A binder for the DUF3558 domain-containing protein from Rhodococcus faces a mixed surface: strands bearing hydrophobic and polar side chains, bordered by loops rich in charge. It has to cover the nonpolar parts without leaving buried polar groups unpaired. All structures and binding outcomes here are computed by a structure prediction model, and none is measured.

Target sequence: MRRTDVSRTRWTVAGVAAVMVLVAGCGNSTSSAPVADSPTSVVTAPVPSEPWDPCTIPNSAVEAAGLDVESKTSTLVGDRPISTDWMICSWRNPDPGSWYFLGVFSSDHDLAYLEGNDQFGDFTVVDSAGAVQFQRTANYEEVSCGIAYEVVGGIVYFILDGRASREPRGDPCVEVERLGSALRSSLPPSNR

Starting design, a 64-residue minibinder: MTIRELIKLVLKLIEAGEYDDEDIEKMIQYLSNLAEEEGDPDNVFLLFQLYEDFKEKKEKRKKK

Structure prediction before any mutation:
Amino acid sequence: MRRTDVSRTRWTVAGVAAVMVLVAGCGNSTSSAPVADSPTSVVTAPVPSEPWDPCTIPNSAVEAAGLDVESKTSTLVGDRPISTDWMICSWRNPDPGSWYFLGVFSSDHDLAYLEGNDQFGDFTVVDSAGAVQFQRTANYEEVSCGIAYEVVGGIVYFILDGRASREPRGDPCVEVERLGSALRSSLPPSNR
Amino acid sequence: MTIRELIKLVLKLIEAGEYDDEDIEKMIQYLSNLAEEEGDPDNVFLLFQLYEDFKEKKEKRKKK
Repeated sequence: MRRTDVSRTRWTVAGVAAVMVLVAGCGNSTSSAPVADSPTSVVTAPVPSEPWDPCTIPNSAVEAAGLDVESKTSTLVGDRPISTDWMICSWRNPDPGSWYFLGVFSSDHDLAYLEGNDQFGDFTVVDSAGAVQFQRTANYEEVSCGIAYEVVGGIVYFILDGRASREPRGDPCVEVERLGSALRSSLPPSNR
Repeated sequence: MTIRELIKLVLKLIEAGEYDDEDIEKMIQYLSNLAEEEGDPDNVFLLFQLYEDFKEKKEKRKKK
């Protein structure tokens, strides 16, 4: 499988139509702001070049979902390089009784990309909105469960992993589905 | 050896207590950089979890 040729062809075809139509609206239809409008920020809705950042979920939504807002981080161990094809934000549930970490991942790929990752399996649609539950593969001994959403711009998926040093206090699939439902309105819009 | 297997090894080394905290932190940092270079966000997240639990254990020892 030779990998480079397909991306160049798709790049040249896809980039023109959607953005130009929105910008080329009739004359004077922009809203009347007192400062000169930023002509590209509000009126045009360009396809983002980076995935949505899950750390933008409001702290009030995080707290209402039962997560520890003080544990929020996208900064990981060491001198992590910047990745352009995914974003992550992480929380834990609060002490006392903390037993899991939640990672919220955003990718500009599609669901099939996630389904093709051999670290995951057992993909199952779990509600009428198209949420897809998944598991880490059998090589993973720790308690975990994931749920994925197809959104404008790509996918958002949650991975809930039980903490290795703690006893589980619940079912990871039940909890990750609860968290996904609680935070759903904070995610990008569905693309279904 | 996969990064996931190396994570499990670091967990065993922490439990054995044969390495000081600074050496354990360097091992975790090194593996996290490798996972990032491989574009493996799932292992980046697992290494983050390992580091958070390690820092908590380290803090509990200091409060004793």

Each mutant edits the binder and is compared with the running best, initially the starting design.

## Mutant 1

Changing arginine 4 to glycine and phenylalanine 48 to asparagine is expected to leave affinity about the same. On helix 3, Asn48 gives up packing against target Thr73 and Phe101 but hydrogen bonds to the Leu76 backbone. The binder shifts and helix 1 meets target Asn139 and Tyr140, which may compensate. Neither edit is kept.

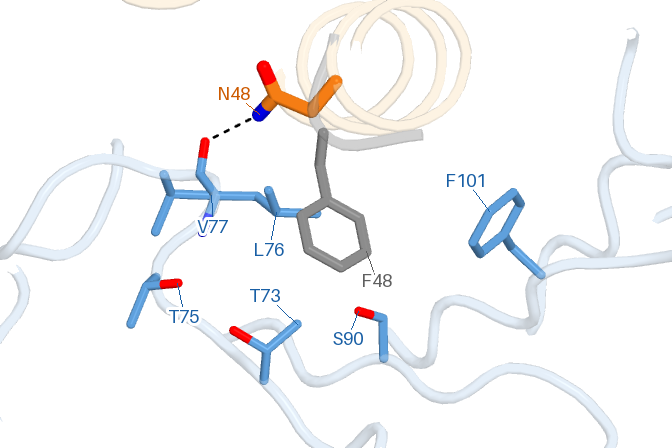
Phenylalanine 48 to asparagine near target Thr73, Leu76 and Phe101, with the old side chain gray, the new one orange and target residues blue. Dashes in these pictures mark polar contacts in a single prediction; a bond that most other predictions lack is treated as absent in the text.

## Mutant 2

Valine 44 to alanine with phenylalanine 45 to tyrosine is expected to reduce affinity. Ala44 only grazes target Leu76, where valine packed. Tyr45 gains hydrogen bonds to the target strands but loses packing against Phe101 and Ile159. Either helix 3 edit could be responsible, and both are dropped.

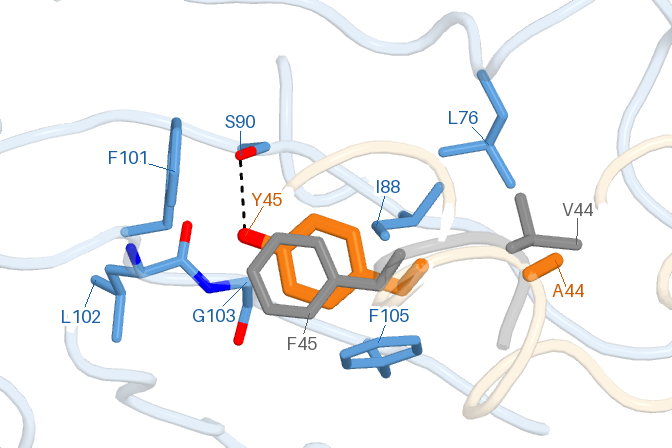
Valine 44 to alanine and phenylalanine 45 to tyrosine, with target Leu76, Ser90 and Phe101.

## Mutant 3

Glutamine 49 to tyrosine is expected to reduce affinity sharply. Gln49, on helix 3, lies against target Phe101 and hydrogen bonds to Asp161. The mutant cannot be placed reliably on the target, so its contacts offer no explanation. Glutamine stays.

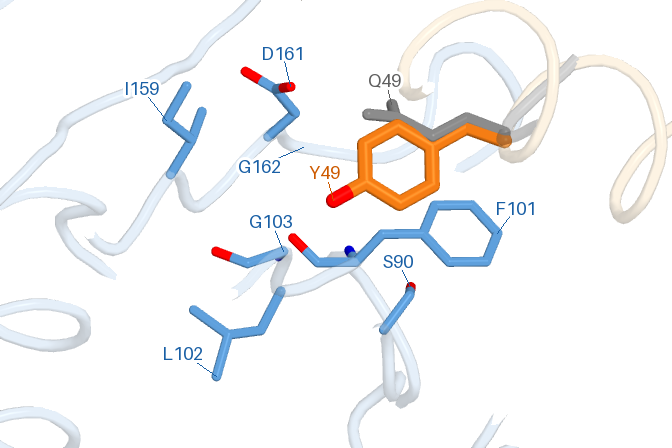
Glutamine 49 to tyrosine, overlaid on the earlier design's pose, near target Phe101 and Asp161.

## Mutant 4

Little change in affinity is expected from lysine 60 to aspartate. The edit removes a positive charge on helix 3 near target Arg166, but Asp60 finds no lasting partner and is not adopted.

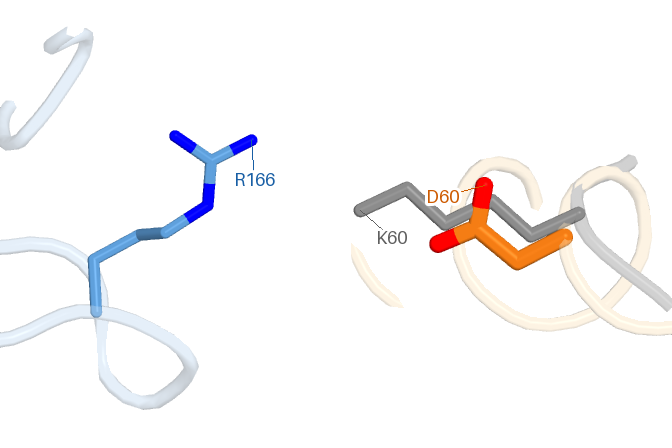
Lysine 60 to aspartate, with target Arg166.

## Mutant 5

Together, phenylalanine 48 to glutamine and glutamate 56 to tryptophan are expected to reduce affinity. Gln48 keeps target Leu76 but loses Thr73 and Phe101. Further along helix 3, Trp56 rests against target Arg166, replacing salt bridges to Arg163 and Arg166. The two effects cannot be separated, and the pair is discarded.

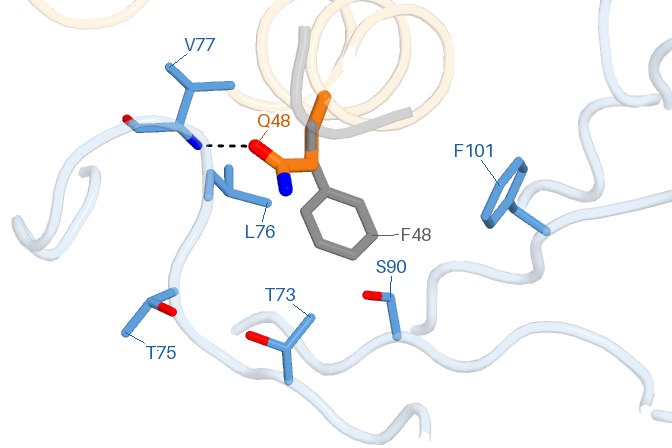
Phenylalanine 48 to glutamine, with target Thr73, Leu76 and Phe101.

## Mutant 6

Tyrosine 51 to histidine with glutamate 56 to serine is expected to make little difference to affinity. Helix 3 loses packing against target Val77 and salt bridges to Arg163 and Arg166. Relief of repulsion from target Asp95, or a new hydrogen bond from binder Asp53 to the target Ser165 backbone, may offset this. The starting design remains the running best.

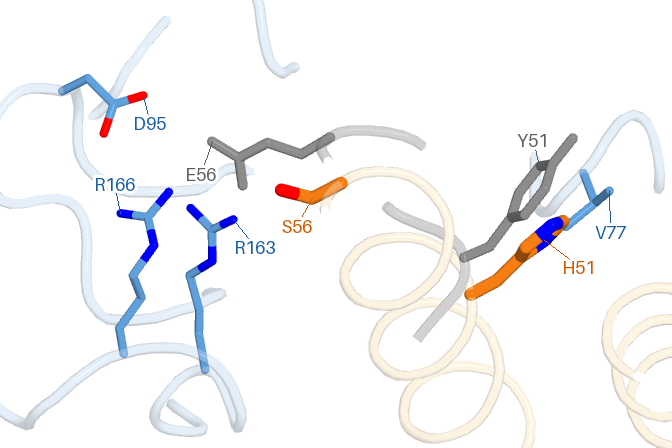
Tyrosine 51 to histidine and glutamate 56 to serine, with target Val77, Asp95, Arg163 and Arg166.

## Mutant 7

Glutamate 15 to arginine is expected to enhance affinity. Glu15, on helix 1, had no stable target contact, and Arg15 only brushes target Ala164, so local contacts explain little. The benefit may come from a shift in pose, in which binder Asp42 forms a salt bridge with target Arg136. Arg15 is carried forward.

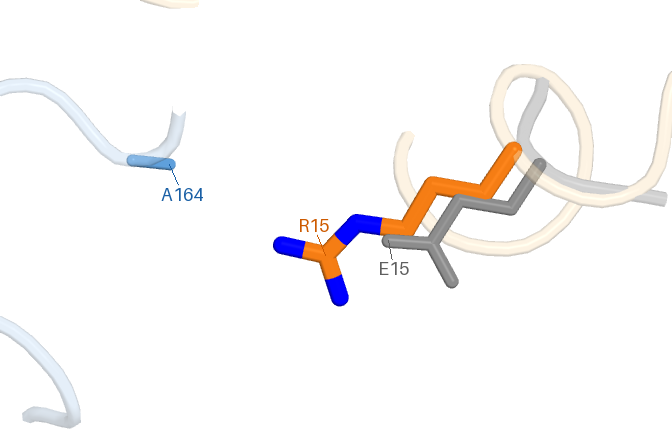
Glutamate 15 to arginine near target Ala164, with the old binder overlaid on the new pose.

## Mutant 8

Phenylalanine 45 to valine is expected to reduce affinity greatly. The ring spans a broad patch of the target strands, including Ile88, Phe101, Phe105 and Ile159. Valine is probably too small to cover it, although the mutant gives no dependable pose to inspect. Phe45 is retained.

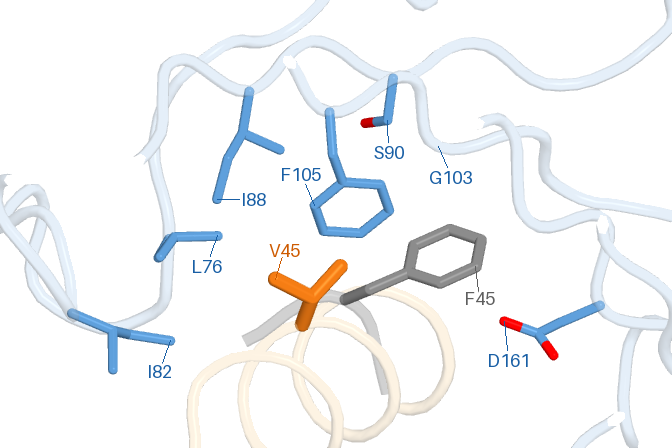
Phenylalanine 45 to valine, with target Ile88, Gly103 and Phe105.

## Mutant 9

Glutamine 49 to tyrosine, now alongside Arg15, is expected to reduce affinity severely. Tyr49 packs against target Ser90, Phe101 and Asp161, and trades the hydrogen bond to Asp161 for one to the Gly103 backbone as the pose shifts. Depriving that carboxylate of a partner may be costly here. The edit is rejected.

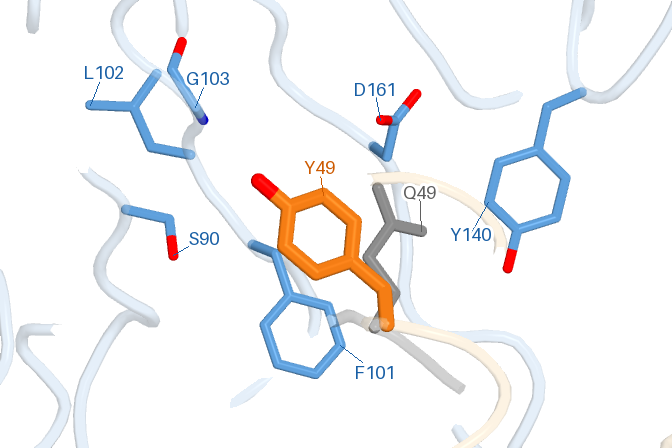
Glutamine 49 to tyrosine, with target Ser90, Phe101, Gly103 and Asp161.

## Mutant 10

With leucine 46 to tyrosine, affinity is expected to hold steady. Leu46, on helix 3, only skims the target, whereas Tyr46 packs against target Arg136, Tyr140 and Glu142 and hydrogen bonds to Glu142. The binder also moves and loses contacts with target Leu76 and Trp86, perhaps cancelling the gain. Leucine stays.

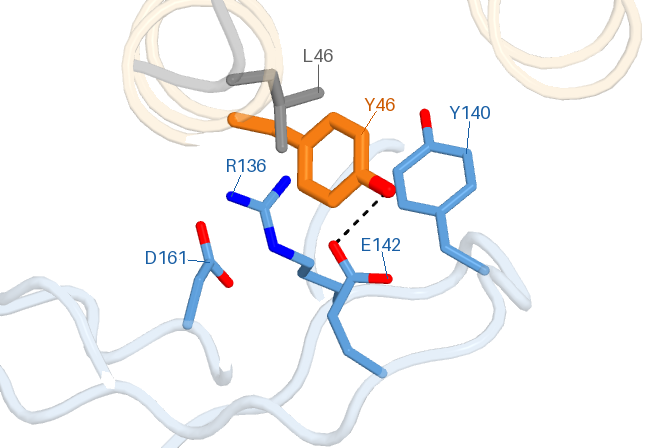
Leucine 46 to tyrosine, with target Arg136, Tyr140 and Glu142.

## Mutant 11

On its own, phenylalanine 45 to tyrosine is expected to reduce affinity steeply. Tyr45 hydrogen bonds to the target backbone at Phe101, Gly103 and Ile159, but no longer packs against Ser90, Phe101 or Asp161. Accommodating a hydroxyl in this largely nonpolar patch probably costs more than those bonds return. The running best is unchanged.

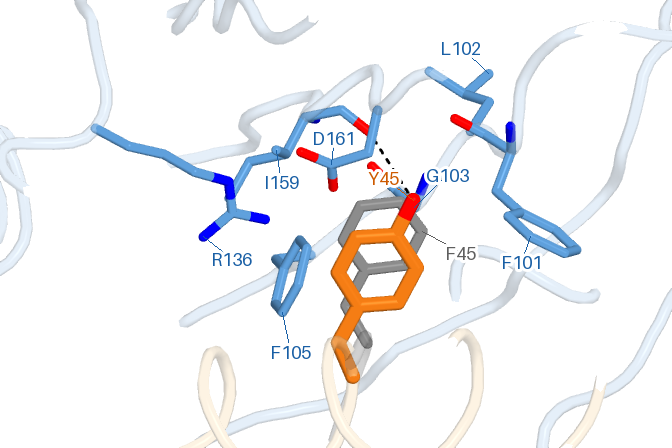
Phenylalanine 45 to tyrosine, with target Phe101, Gly103 and Ile159.

## Mutant 12

Lysine 8 to phenylalanine with glutamine 49 to tyrosine is expected to enhance affinity. Lys8 scarcely reached target Asn139, while Phe8 packs against Asn139 and Tyr140, and helix 1 gains further contacts in a shifted pose. Tyr49 hydrogen bonds to target Ser90 in place of Asp161.

This mutant differs from mutant 9 only by Phe8, which may hold the binder in a pose that suits the tyrosine. Whether Tyr49 itself helps is unknown, since Phe8 is not tested alone. Both edits are carried forward.

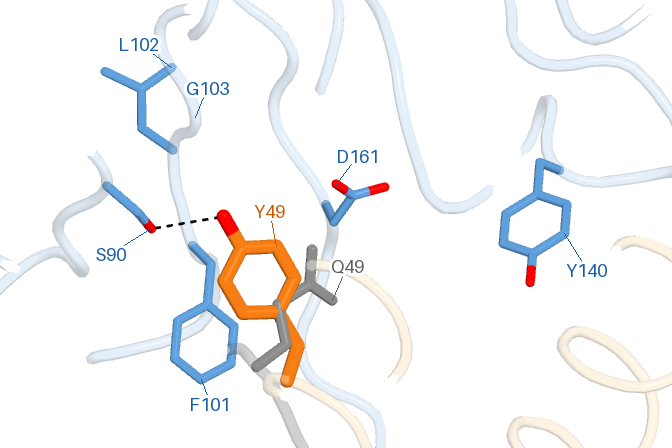
Glutamine 49 to tyrosine, with target Ser90, Phe101, Tyr140 and Asp161.

## Mutant 13

Combining leucine 11 to tyrosine with aspartate 40 to asparagine is expected to enhance affinity. Tyr11, on helix 1, packs against target Val143 and Ala164, which leucine hardly reached. In the binder's loop, Asn40 preserves the hydrogen bond to target Gln119 without the charge. Binder Arg15 also gains a salt bridge to target Glu167. Neither edit can be credited alone, and both join the running best.

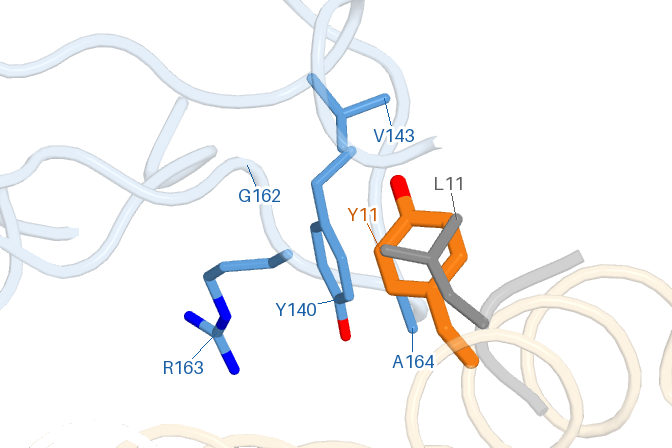
Leucine 11 to tyrosine, with target Tyr140, Val143 and Ala164.

## Mutant 14

Proline 41 to valine with phenylalanine 48 to threonine is expected to reduce affinity. Val41 adds target Ile82 to its contacts with Trp86 and Ile88, while Thr48 leaves target Thr73 and Leu76 for Val77. Losing either the aromatic ring or the rigid proline at the start of helix 3 may be the cause. Both edits are dropped.

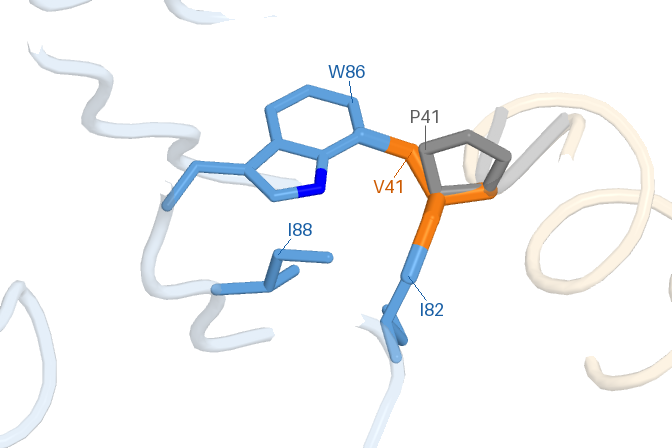
Proline 41 to valine near target Ile82, Trp86 and Ile88, with the old binder overlaid on the new pose.

## Mutant 15

Valine 44 to tryptophan is expected to leave affinity essentially unchanged. Valine touches target Leu76 and Ile82, and the much larger indole packs only against Ile82, so the extra bulk seems to add nothing. Val44 is retained.

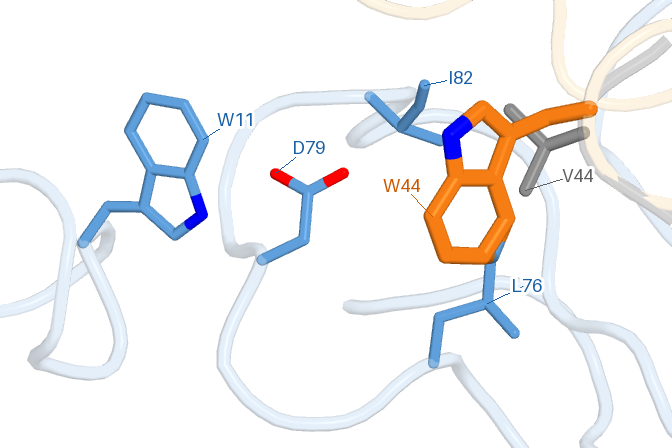
Valine 44 to tryptophan, with target Leu76 and Ile82.

## Mutant 16

For lysine 60 to asparagine, expected affinity is about the same. As with aspartate, the like-charge pairing with target Arg166 disappears and no persistent contact replaces it, suggesting that this repulsion matters little. Lysine stays.

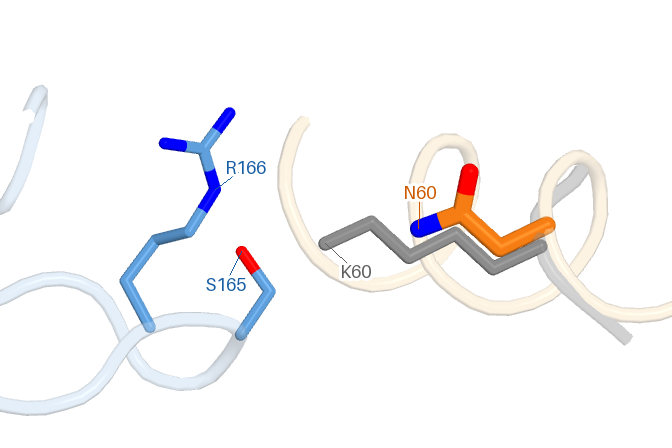
Lysine 60 to asparagine, with target Ser165 and Arg166.

## Mutant 17

Phenylalanine 8 to tyrosine with leucine 46 to aspartate is expected to have little effect on affinity. Tyr8 keeps the packing against target Asn139 and Tyr140. Asp46 replaces leucine's packing with a salt bridge to target Arg136, but sits near the like-charged Asp161, and binder Asp42 loses its own bridge to that arginine. The exchange appears even, and neither edit is kept.

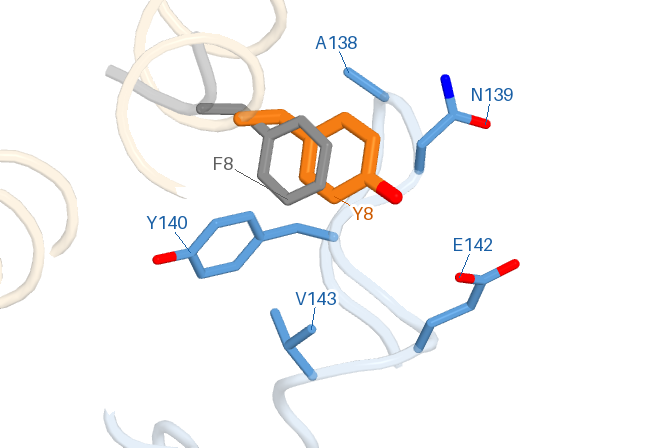
Phenylalanine 8 to tyrosine, with target Asn139 and Tyr140.

## Mutant 18

Glutamate 56 to aspartate is expected to enhance affinity. The shorter acid keeps the salt bridges to target Arg163 and Arg166 and the hydrogen bond to Ser165, while its packing moves from Arg166 to Ser165. The pose shifts, and binder Tyr11 gains a hydrogen bond to the target Gly162 backbone, suggesting a closer fit along this stretch. Asp56 is kept.

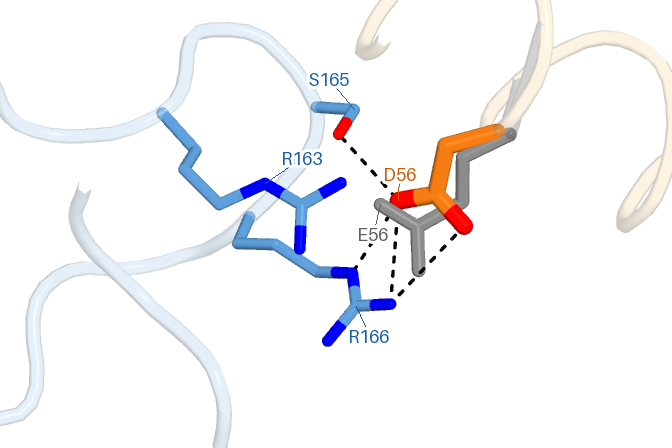
Glutamate 56 to aspartate near target Arg163, Ser165 and Arg166, with the old binder overlaid on the new pose.

## The final design

Mutant 18 is the overall best, with predicted affinity far above that of the starting design. It carries Phe8, Tyr11, Arg15, Asn40, Tyr49 and Asp56, and its interface is modelled with confidence.

Final sequence: MTIRELIFLVYKLIRAGEYDDEDIEKMIQYLSNLAEEEGNPDNVFLLFYLYEDFKDKKEKRKKK

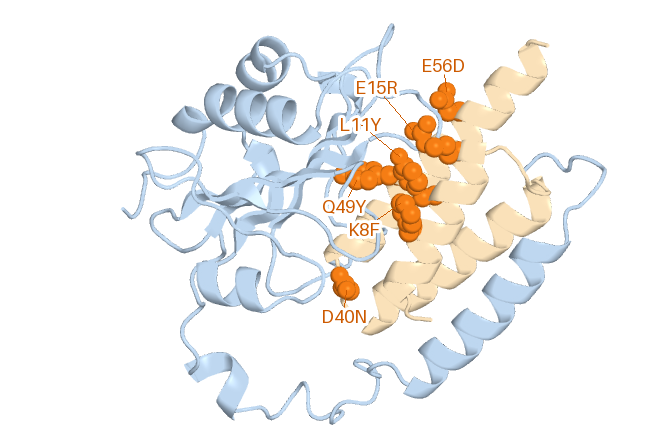
The final complex, with the target pale blue, the binder pale orange and side chains that differ from the start as orange spheres.

The predictions favor a binder centred on helix 3, with phenylalanine at position 45 against the target surface around Ile88 and Ser90. Nonpolar Pro41, Val44, Leu46 and Phe48 pack around it. Acids meet the target's arginines: binder Asp42 pairs with Arg136, binder Asp53 with Arg163, and binder Asp56, preferred over glutamate, with Arg163 and Arg166.

On helix 1, the predictions favor aromatic rings at positions 8 and 11 around target Tyr140, and arginine at 15 near target Glu167. They favor tyrosine at 49 only in the company of Phe8. They argue against shrinking Phe45 or giving it a hydroxyl and, less certainly, against polar replacements for Phe48, which are tested only alongside other edits. Extra bulk at 44 or 46 and charge changes at 60 bring no predicted gain.